The target is a plasmid stabilization protein from the Bacteroidota/Chlorobiota group. Its binding site is mostly helical, with an adjoining piece of strand, and mixes hydrophobic side chains with polar and charged ones.

Target sequence: MSKEIIWSSAAENDLIKILDYLNLNWNTKVTNSFLDILGKNISQVSFTPDLFPVFNKSLNIRKCVITKHNTLYYENHYSEIVILRIYDVRQNPDKLKF

Starting design, a helical minibinder of 85 residues: NEEEMKQLLEKLGKFLEGQFGKRRAAKLVFIFVKSMREGNEEYFDRLMDASDDEALDKAMAFAEAEGDEAAKVVKALVEEARAAQ

Here is the predicted structure of the unmutated complex.
């Protein structure tokens, strides 16, 4: 019932940079909490991908808010979910590329 | 503290194994640990772009040189990934 999760290279980079930022500028507890929240949301996307808002219809991109500042952008395909980016929604939108 | 970091790295390793498999997970945990110590974005980008094999070779060299608890987690992940192919 759940779809396979595929990560773009950009999304992998985003994840590790977010974790690095959280650990360096906050602490391990905040970093742990982010991992828990991320895991829960990825699971929800894999089971019910159509419940999350469309971000860009022409590009077939939906968004899932992970935290107040970080949003996961993904494509919903027939047999898989492609995670495109995890991006701070308050950063310069010109840097958000798919 | 060192114990909290060890627990975080083990949790991160398990999460990443579930998402990317053992080899990529070992690479990513290594990059996370190395990034914390170096803080150099250009070096981070080069490691992310390296092949998994190249990154794992560097991870083992790092782990053998450092020897602390974080390095031991990295070493264990690389060894597990190589044993599993």
């Amino acid at each position: 019932m759940s779809k396979e999760i595929i990560w773009s290279s950009a999304a992998e980079n985003d994840l590790i940079k977010i974790l690095d930022y959280l650990n360096l500028n906050w602490n391990t507890k905040v970093t742990n909490s982010f991992l828990d929240i991320l895991g829960k949301n990825i699971s929800q996307v894999s089971f019910t991908p159509d419940l999350f808002p469309v971000f860009n219809k022409s590009l077939n991109i939906r968004k899932c808010v992970i935290t107040k500042h970080n949003t996961l952008y993904y494509e919903n395909h027939y047999s898989e979910i492609v995670i495109l980016r995890i991006y701070d929604v308050r950063q310069n939108p010109d840097k958000l590329k798919f | 503290n060192e114990e909290e970091m060890k627990q975080l790295l083990e949790k991160l390793g398990k999460f990443l194994e579930g998402q990317f498999g053992k080899r990529r997970a070992a690479k990513l945990v290594f990059i996370f640990v190395k990034s914390m110590r170096e803080g150099n974005e250009e070096y981070f980008d080069r490691l992310m772009d390296a092949s998994d094999d190249e990154a794992l070779d560097k991870a083992m060299a790092f782990a053998e040189a450092e020897g602390d608890e974080a390095a031991k987690v990295v070493k264990a992940l690389v060894e597990e990934a190589r044993a599993a192919q």

All structures and outcomes here are computed predictions, untested by experiment. Each mutant is made from, and compared with, the best design so far, called the parent.

Binder Leu16, in helix 1, only grazes target Leu15. Is binding better after L16I, or not?

Prediction: Not; it is far worse. Ile16 brushes target Ile16 instead. Such slight contacts do not explain the loss, though a beta-branched side chain may suit the helix poorly.

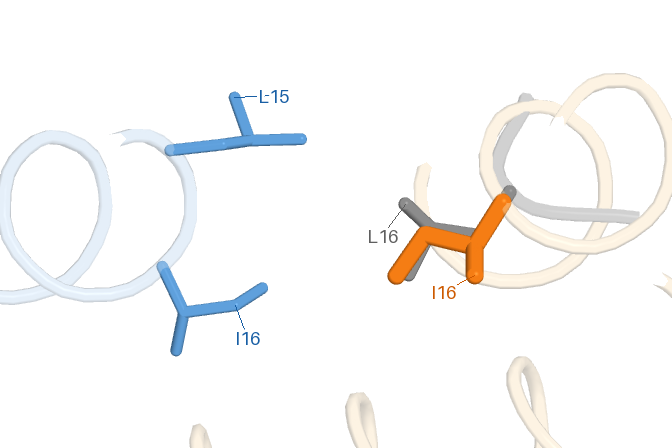
L16I beside target Leu15 and Ile16, with the old side chain gray, the new one orange and target residues blue. Only one of the repeated predictions is pictured each time, with dashes for its possible hydrogen bonds; a bond that most other predictions lack is treated as absent in the text.

L16R puts a charged side chain in place of that same leucine, at the fringe of target Leu15. How would you characterise the outcome?

Prediction: Greatly impaired binding. Arg16 lies against target Leu15, and binder Phe15 gains contact with target Trp7 and Gly39. The cost of a charge in hydrophobic surroundings probably outweighs these additions.

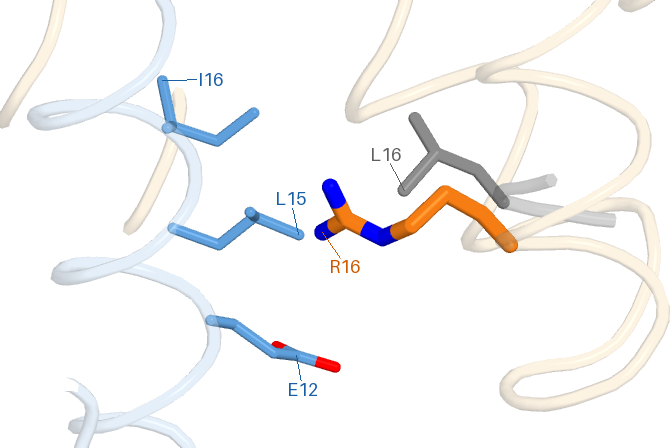
L16R with target Glu12, Leu15 and Ile16.

Binder Phe32, in helix 2, rests on target Leu19, Asp20 and Asn23. Might the F32K mutant be expected to bind more poorly?

Prediction: Yes, much poorer binding is expected. Lys32 keeps target Leu19 and forms a salt bridge with Asp20, but loses Asn23. An ion pair seems a poor substitute for the ring's broad surface.

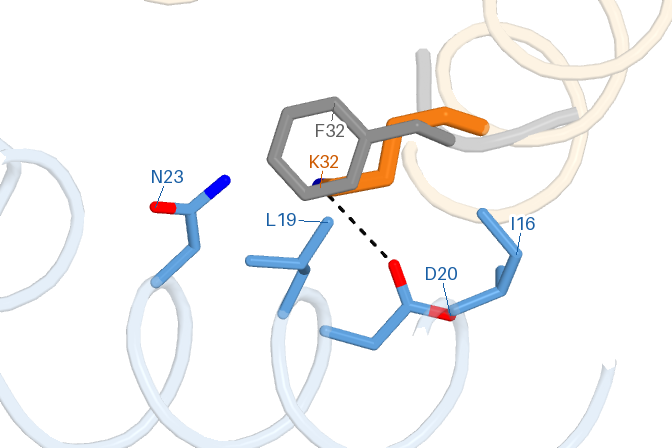
F32K with target Ile16, Leu19, Asp20 and Asn23.

Binder Glu41, in helix 3, forms a salt bridge with target Lys17. Would E41L count as an affinity-maturing replacement?

Prediction: No, modelled affinity stays about flat, and the parent is retained. Leu41 touches target Asp20 instead. Either the bridge contributes little or the new contact offsets its loss.

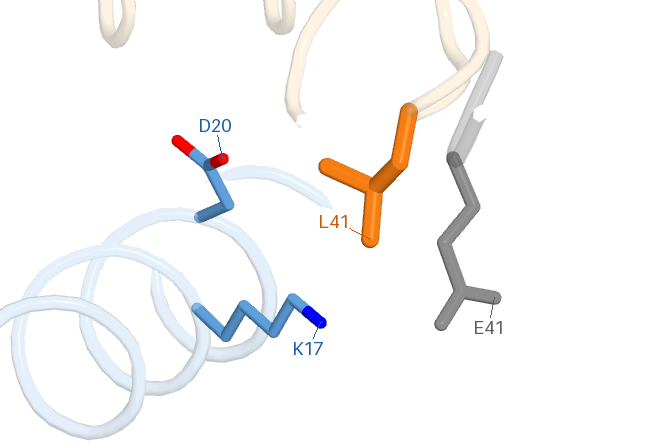
E41L with target Lys17 and Asp20.

Binder Phe15, in helix 1, sits against target Leu35 and Leu38. Does F15M leave affinity intact?

Prediction: No, computed affinity drops sharply. The mutant cannot be placed reliably on the target, so its contacts are unknown. The two leucines may need a rigid ring to pack against.

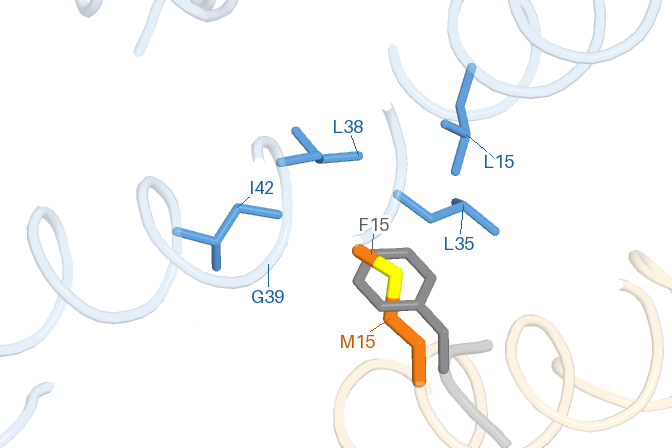
F15M with target Leu15, Leu35, Leu38, Gly39 and Ile42.

Binder Ser35, in helix 2, hydrogen-bonds to target Asp20. Is binding better after S35Y, or not?

Prediction: Better, yes, and this mutant becomes the parent. Tyr35 lies across target Lys17 and Asp20. Binder Phe32 trades target Asn23 for Ile16, binder Phe44 gains target Asn13, and binder Lys11 loses its hydrogen bond to target Asn32. Broader packing plausibly more than repays the lost hydrogen bonds.

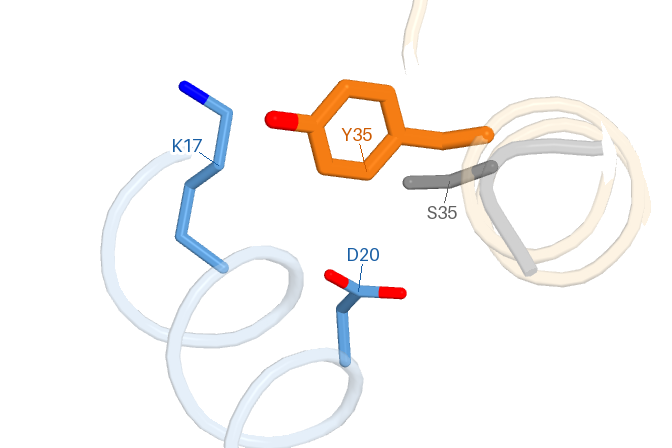
S35Y with target Lys17 and Asp20.

Binder Phe32 now covers target Ile16, Leu19 and Asp20. What is the binding outcome of F32L?

Prediction: Impaired binding. Leu32 reaches the same residues, but presumably covers them less fully. Despite gains elsewhere, binder Tyr35 loses target Lys17, binder Phe44 loses target Asn13, and binder Glu4 loses a hydrogen bond to target Thr28.

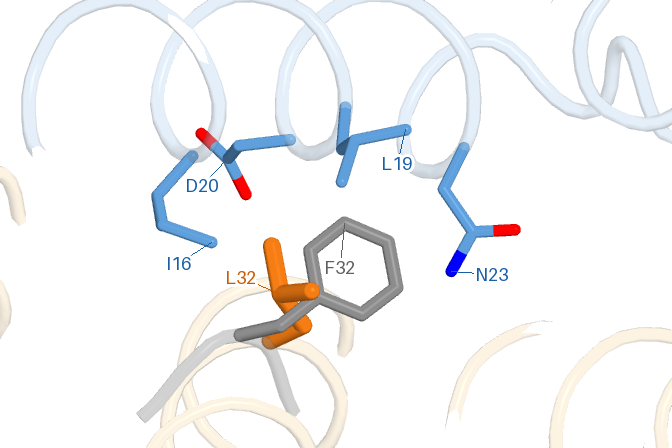
F32L with target Ile16, Leu19, Asp20 and Asn23.

Binder Leu8, in helix 1, nestles against target Thr28, Thr31 and Asn32. Should the L8H mutant bind more poorly?

Prediction: Yes, poorer binding is expected. His8 keeps both threonines and hydrogen-bonds to target Asn23 and Asn32, while binder Glu4 loses its bond to target Thr28. The new bonds may not repay stripping water from a polar ring.

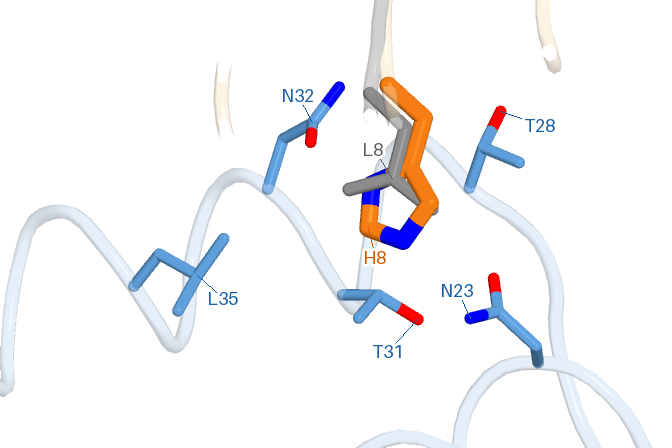
L8H with target Asn23, Thr28, Thr31, Asn32 and Leu35.

Binder Gln19, in helix 1, both touches and hydrogen-bonds to Trp7 on the target's strand. Would Q19I mature affinity?

Prediction: No, expected affinity is about level, so Gln19 stays. Ile19 still leans on the tryptophan, suggesting that nonpolar contact can stand in for the hydrogen bond.

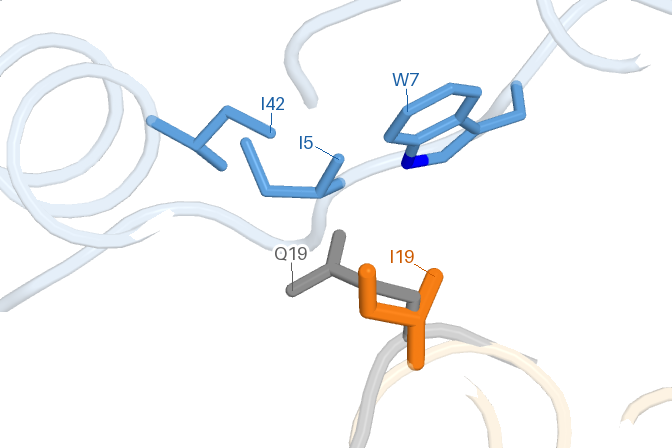
Q19I with target Ile5, Trp7 and Ile42.

F32R exchanges the binder's ring over target Ile16, Leu19 and Asp20 for arginine. Does it leave affinity intact?

Prediction: No, modelled affinity falls steeply. Arg32 hydrogen-bonds to the backbone of target Leu19 but lies against that residue alone. Binder Tyr35 and Met48 also lose target Lys17 and Glu12, respectively. As with lysine, a flexible charged chain appears unable to replace the ring.

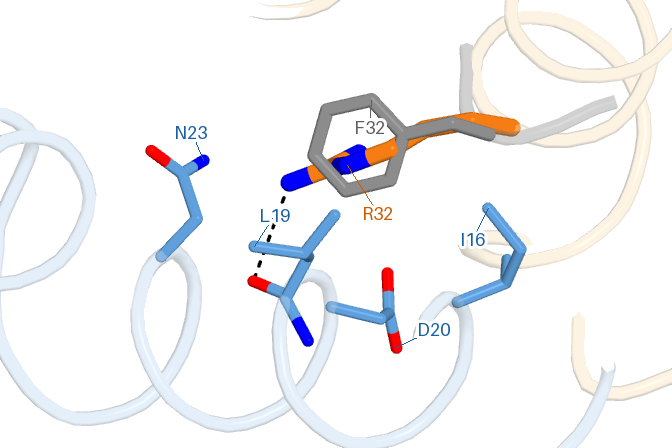
F32R with target Ile16, Leu19, Asp20 and Asn23.

Binder Met48, in helix 3, lies along target Glu12 and Asn13. Is binding better after M48K?

Prediction: No, it is far worse. Lys48 keeps only target Asn13 and makes no salt bridge with Glu12. Binder Phe32, Tyr35 and Phe44 lose contacts too, so methionine may help seat this whole face.

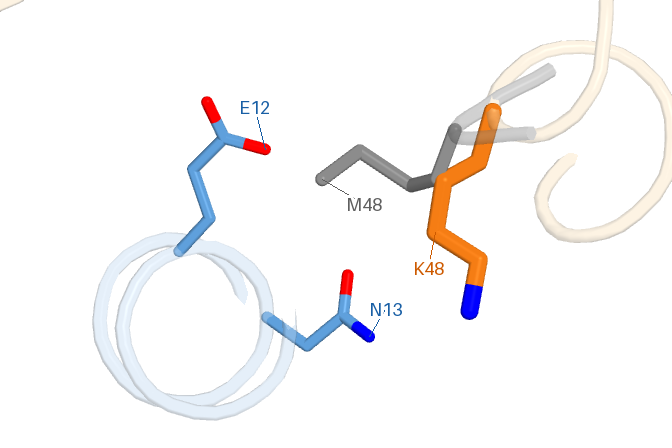
M48K with target Glu12 and Asn13.

L8Y enlarges the binder leucine that meets target Thr28, Thr31 and Asn32. How would you describe the effect?

Prediction: Weakened binding. Tyr8 retains the threonines but loses target Asn32. Together with histidine, this suggests that the spot fits an aliphatic side chain better than a polar-edged ring.

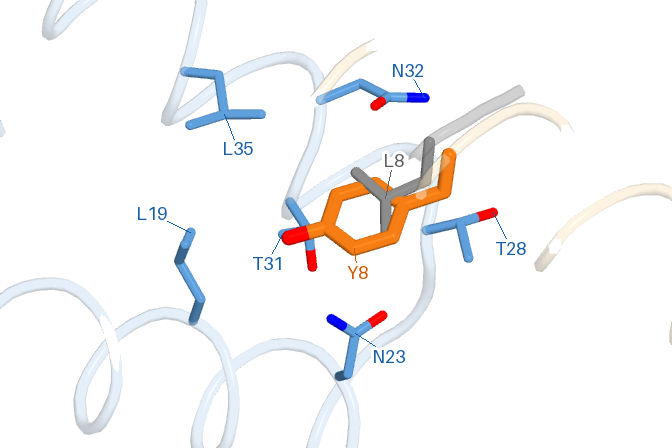
L8Y with target Leu19, Asn23, Thr28, Thr31, Asn32 and Leu35.

Binder Met36, in helix 2, makes only glancing contact with target Asp20 and Asn23. Might M36K bind more poorly?

Prediction: Yes, it should bind less well. Lys36 is equally peripheral, while binder Glu4 loses its bond to target Thr28 and binder Leu8 loses target Asn32. The local contacts do not explain the result; a small shift of the binder might.

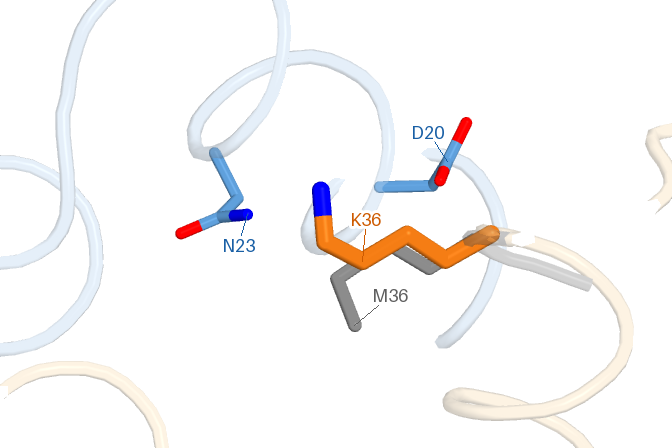
M36K with target Asp20 and Asn23.

F32Y adds a hydroxyl to the binder ring resting on target Ile16, Leu19 and Asp20. Is this an affinity-maturing replacement?

Prediction: Yes, computed affinity rises, and this mutant becomes the parent. Tyr32 preserves those contacts and hydrogen-bonds to the backbone of target Leu19. Arginine also bonds to that backbone, so the benefit probably depends on keeping the ring as well.

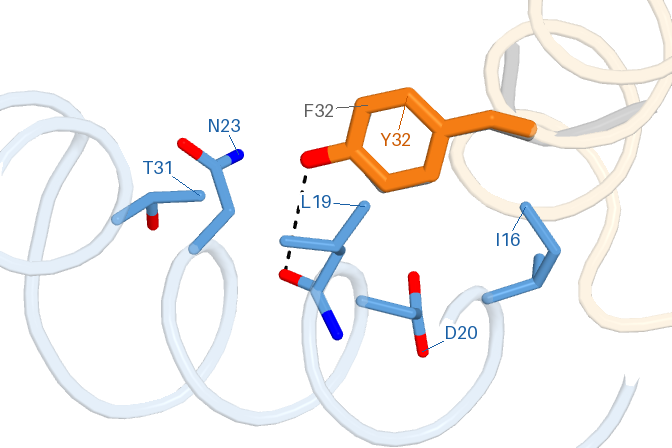
F32Y with target Ile16, Leu19, Asp20, Asn23 and Thr31.

Binder Phe44, in helix 3, spans target Asn13, Ile16 and Lys17. Does affinity remain intact after F44T?

Prediction: No, modelled affinity drops. Thr44 makes no lasting contact with the target, likely because it is too short. New packing by binder Lys11, Tyr35 and Glu41 does not appear to compensate.

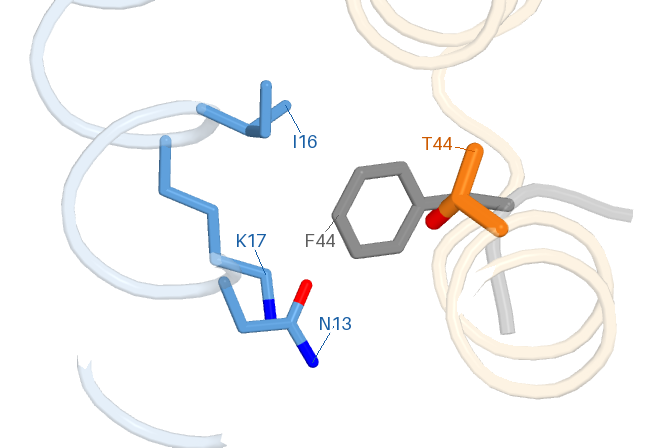
F44T with target Asn13, Ile16 and Lys17.

F15P puts proline where the binder's ring meets target Leu35 and Leu38. Is binding better, or not?

Prediction: Not; it is far worse. As with methionine, no dependable bound arrangement emerges. Proline removes the aromatic surface and may also distort helix 1, since it cannot donate a backbone hydrogen bond.

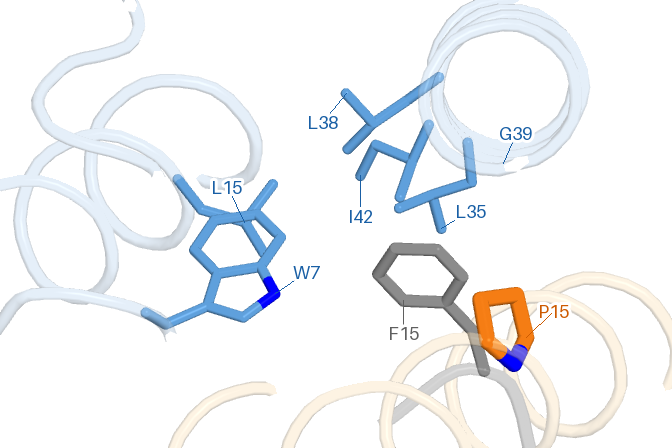
F15P with target Trp7, Leu15, Leu35, Leu38, Gly39 and Ile42.

The best design overall carries S35Y and F32Y, and is predicted to bind far better than the starting design.

Final sequence: NEEEMKQLLEKLGKFLEGQFGKRRAAKLVFIYVKYMREGNEEYFDRLMDASDDEALDKAMAFAEAEGDEAAKVVKALVEEARAAQ

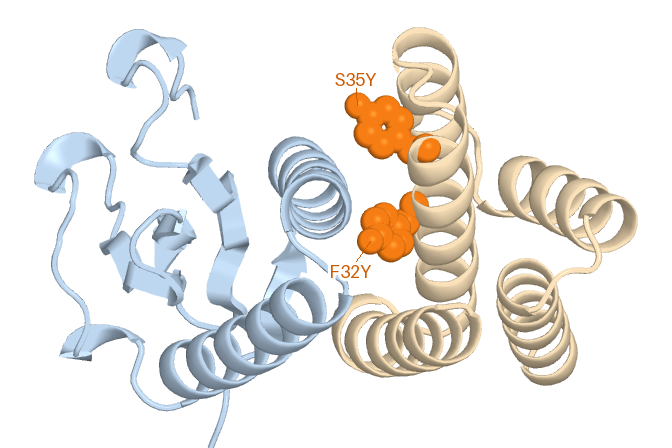
The final complex, with the target pale blue, the binder pale orange and the S35Y and F32Y side chains as orange spheres.

The predictions favor aromatic cover for the target helix running from Asn13 to Asp20. On the binder, that means tyrosine at 32, combining a ring with a hydrogen bond to the target's backbone, tyrosine at 35 and phenylalanine at 44, supported by methionine at 48. In binder helix 1, they favor Phe15 against target Leu35 and Leu38, and Leu8 against target Thr28, Thr31 and Asn32. Binder Leu16 and Met36 are best kept despite their faint contacts, whereas positions 19 and 41 each tolerate the hydrophobic replacement tried.

The predictions argue against positive charge at binder positions 16, 32, 36 and 48, even where an acidic target residue is near. They also disfavor isoleucine at 16, histidine or tyrosine at 8, and giving up the ring at 15, 32 or 44. On this surface, a new polar bond seems to help only when the packing around it is preserved.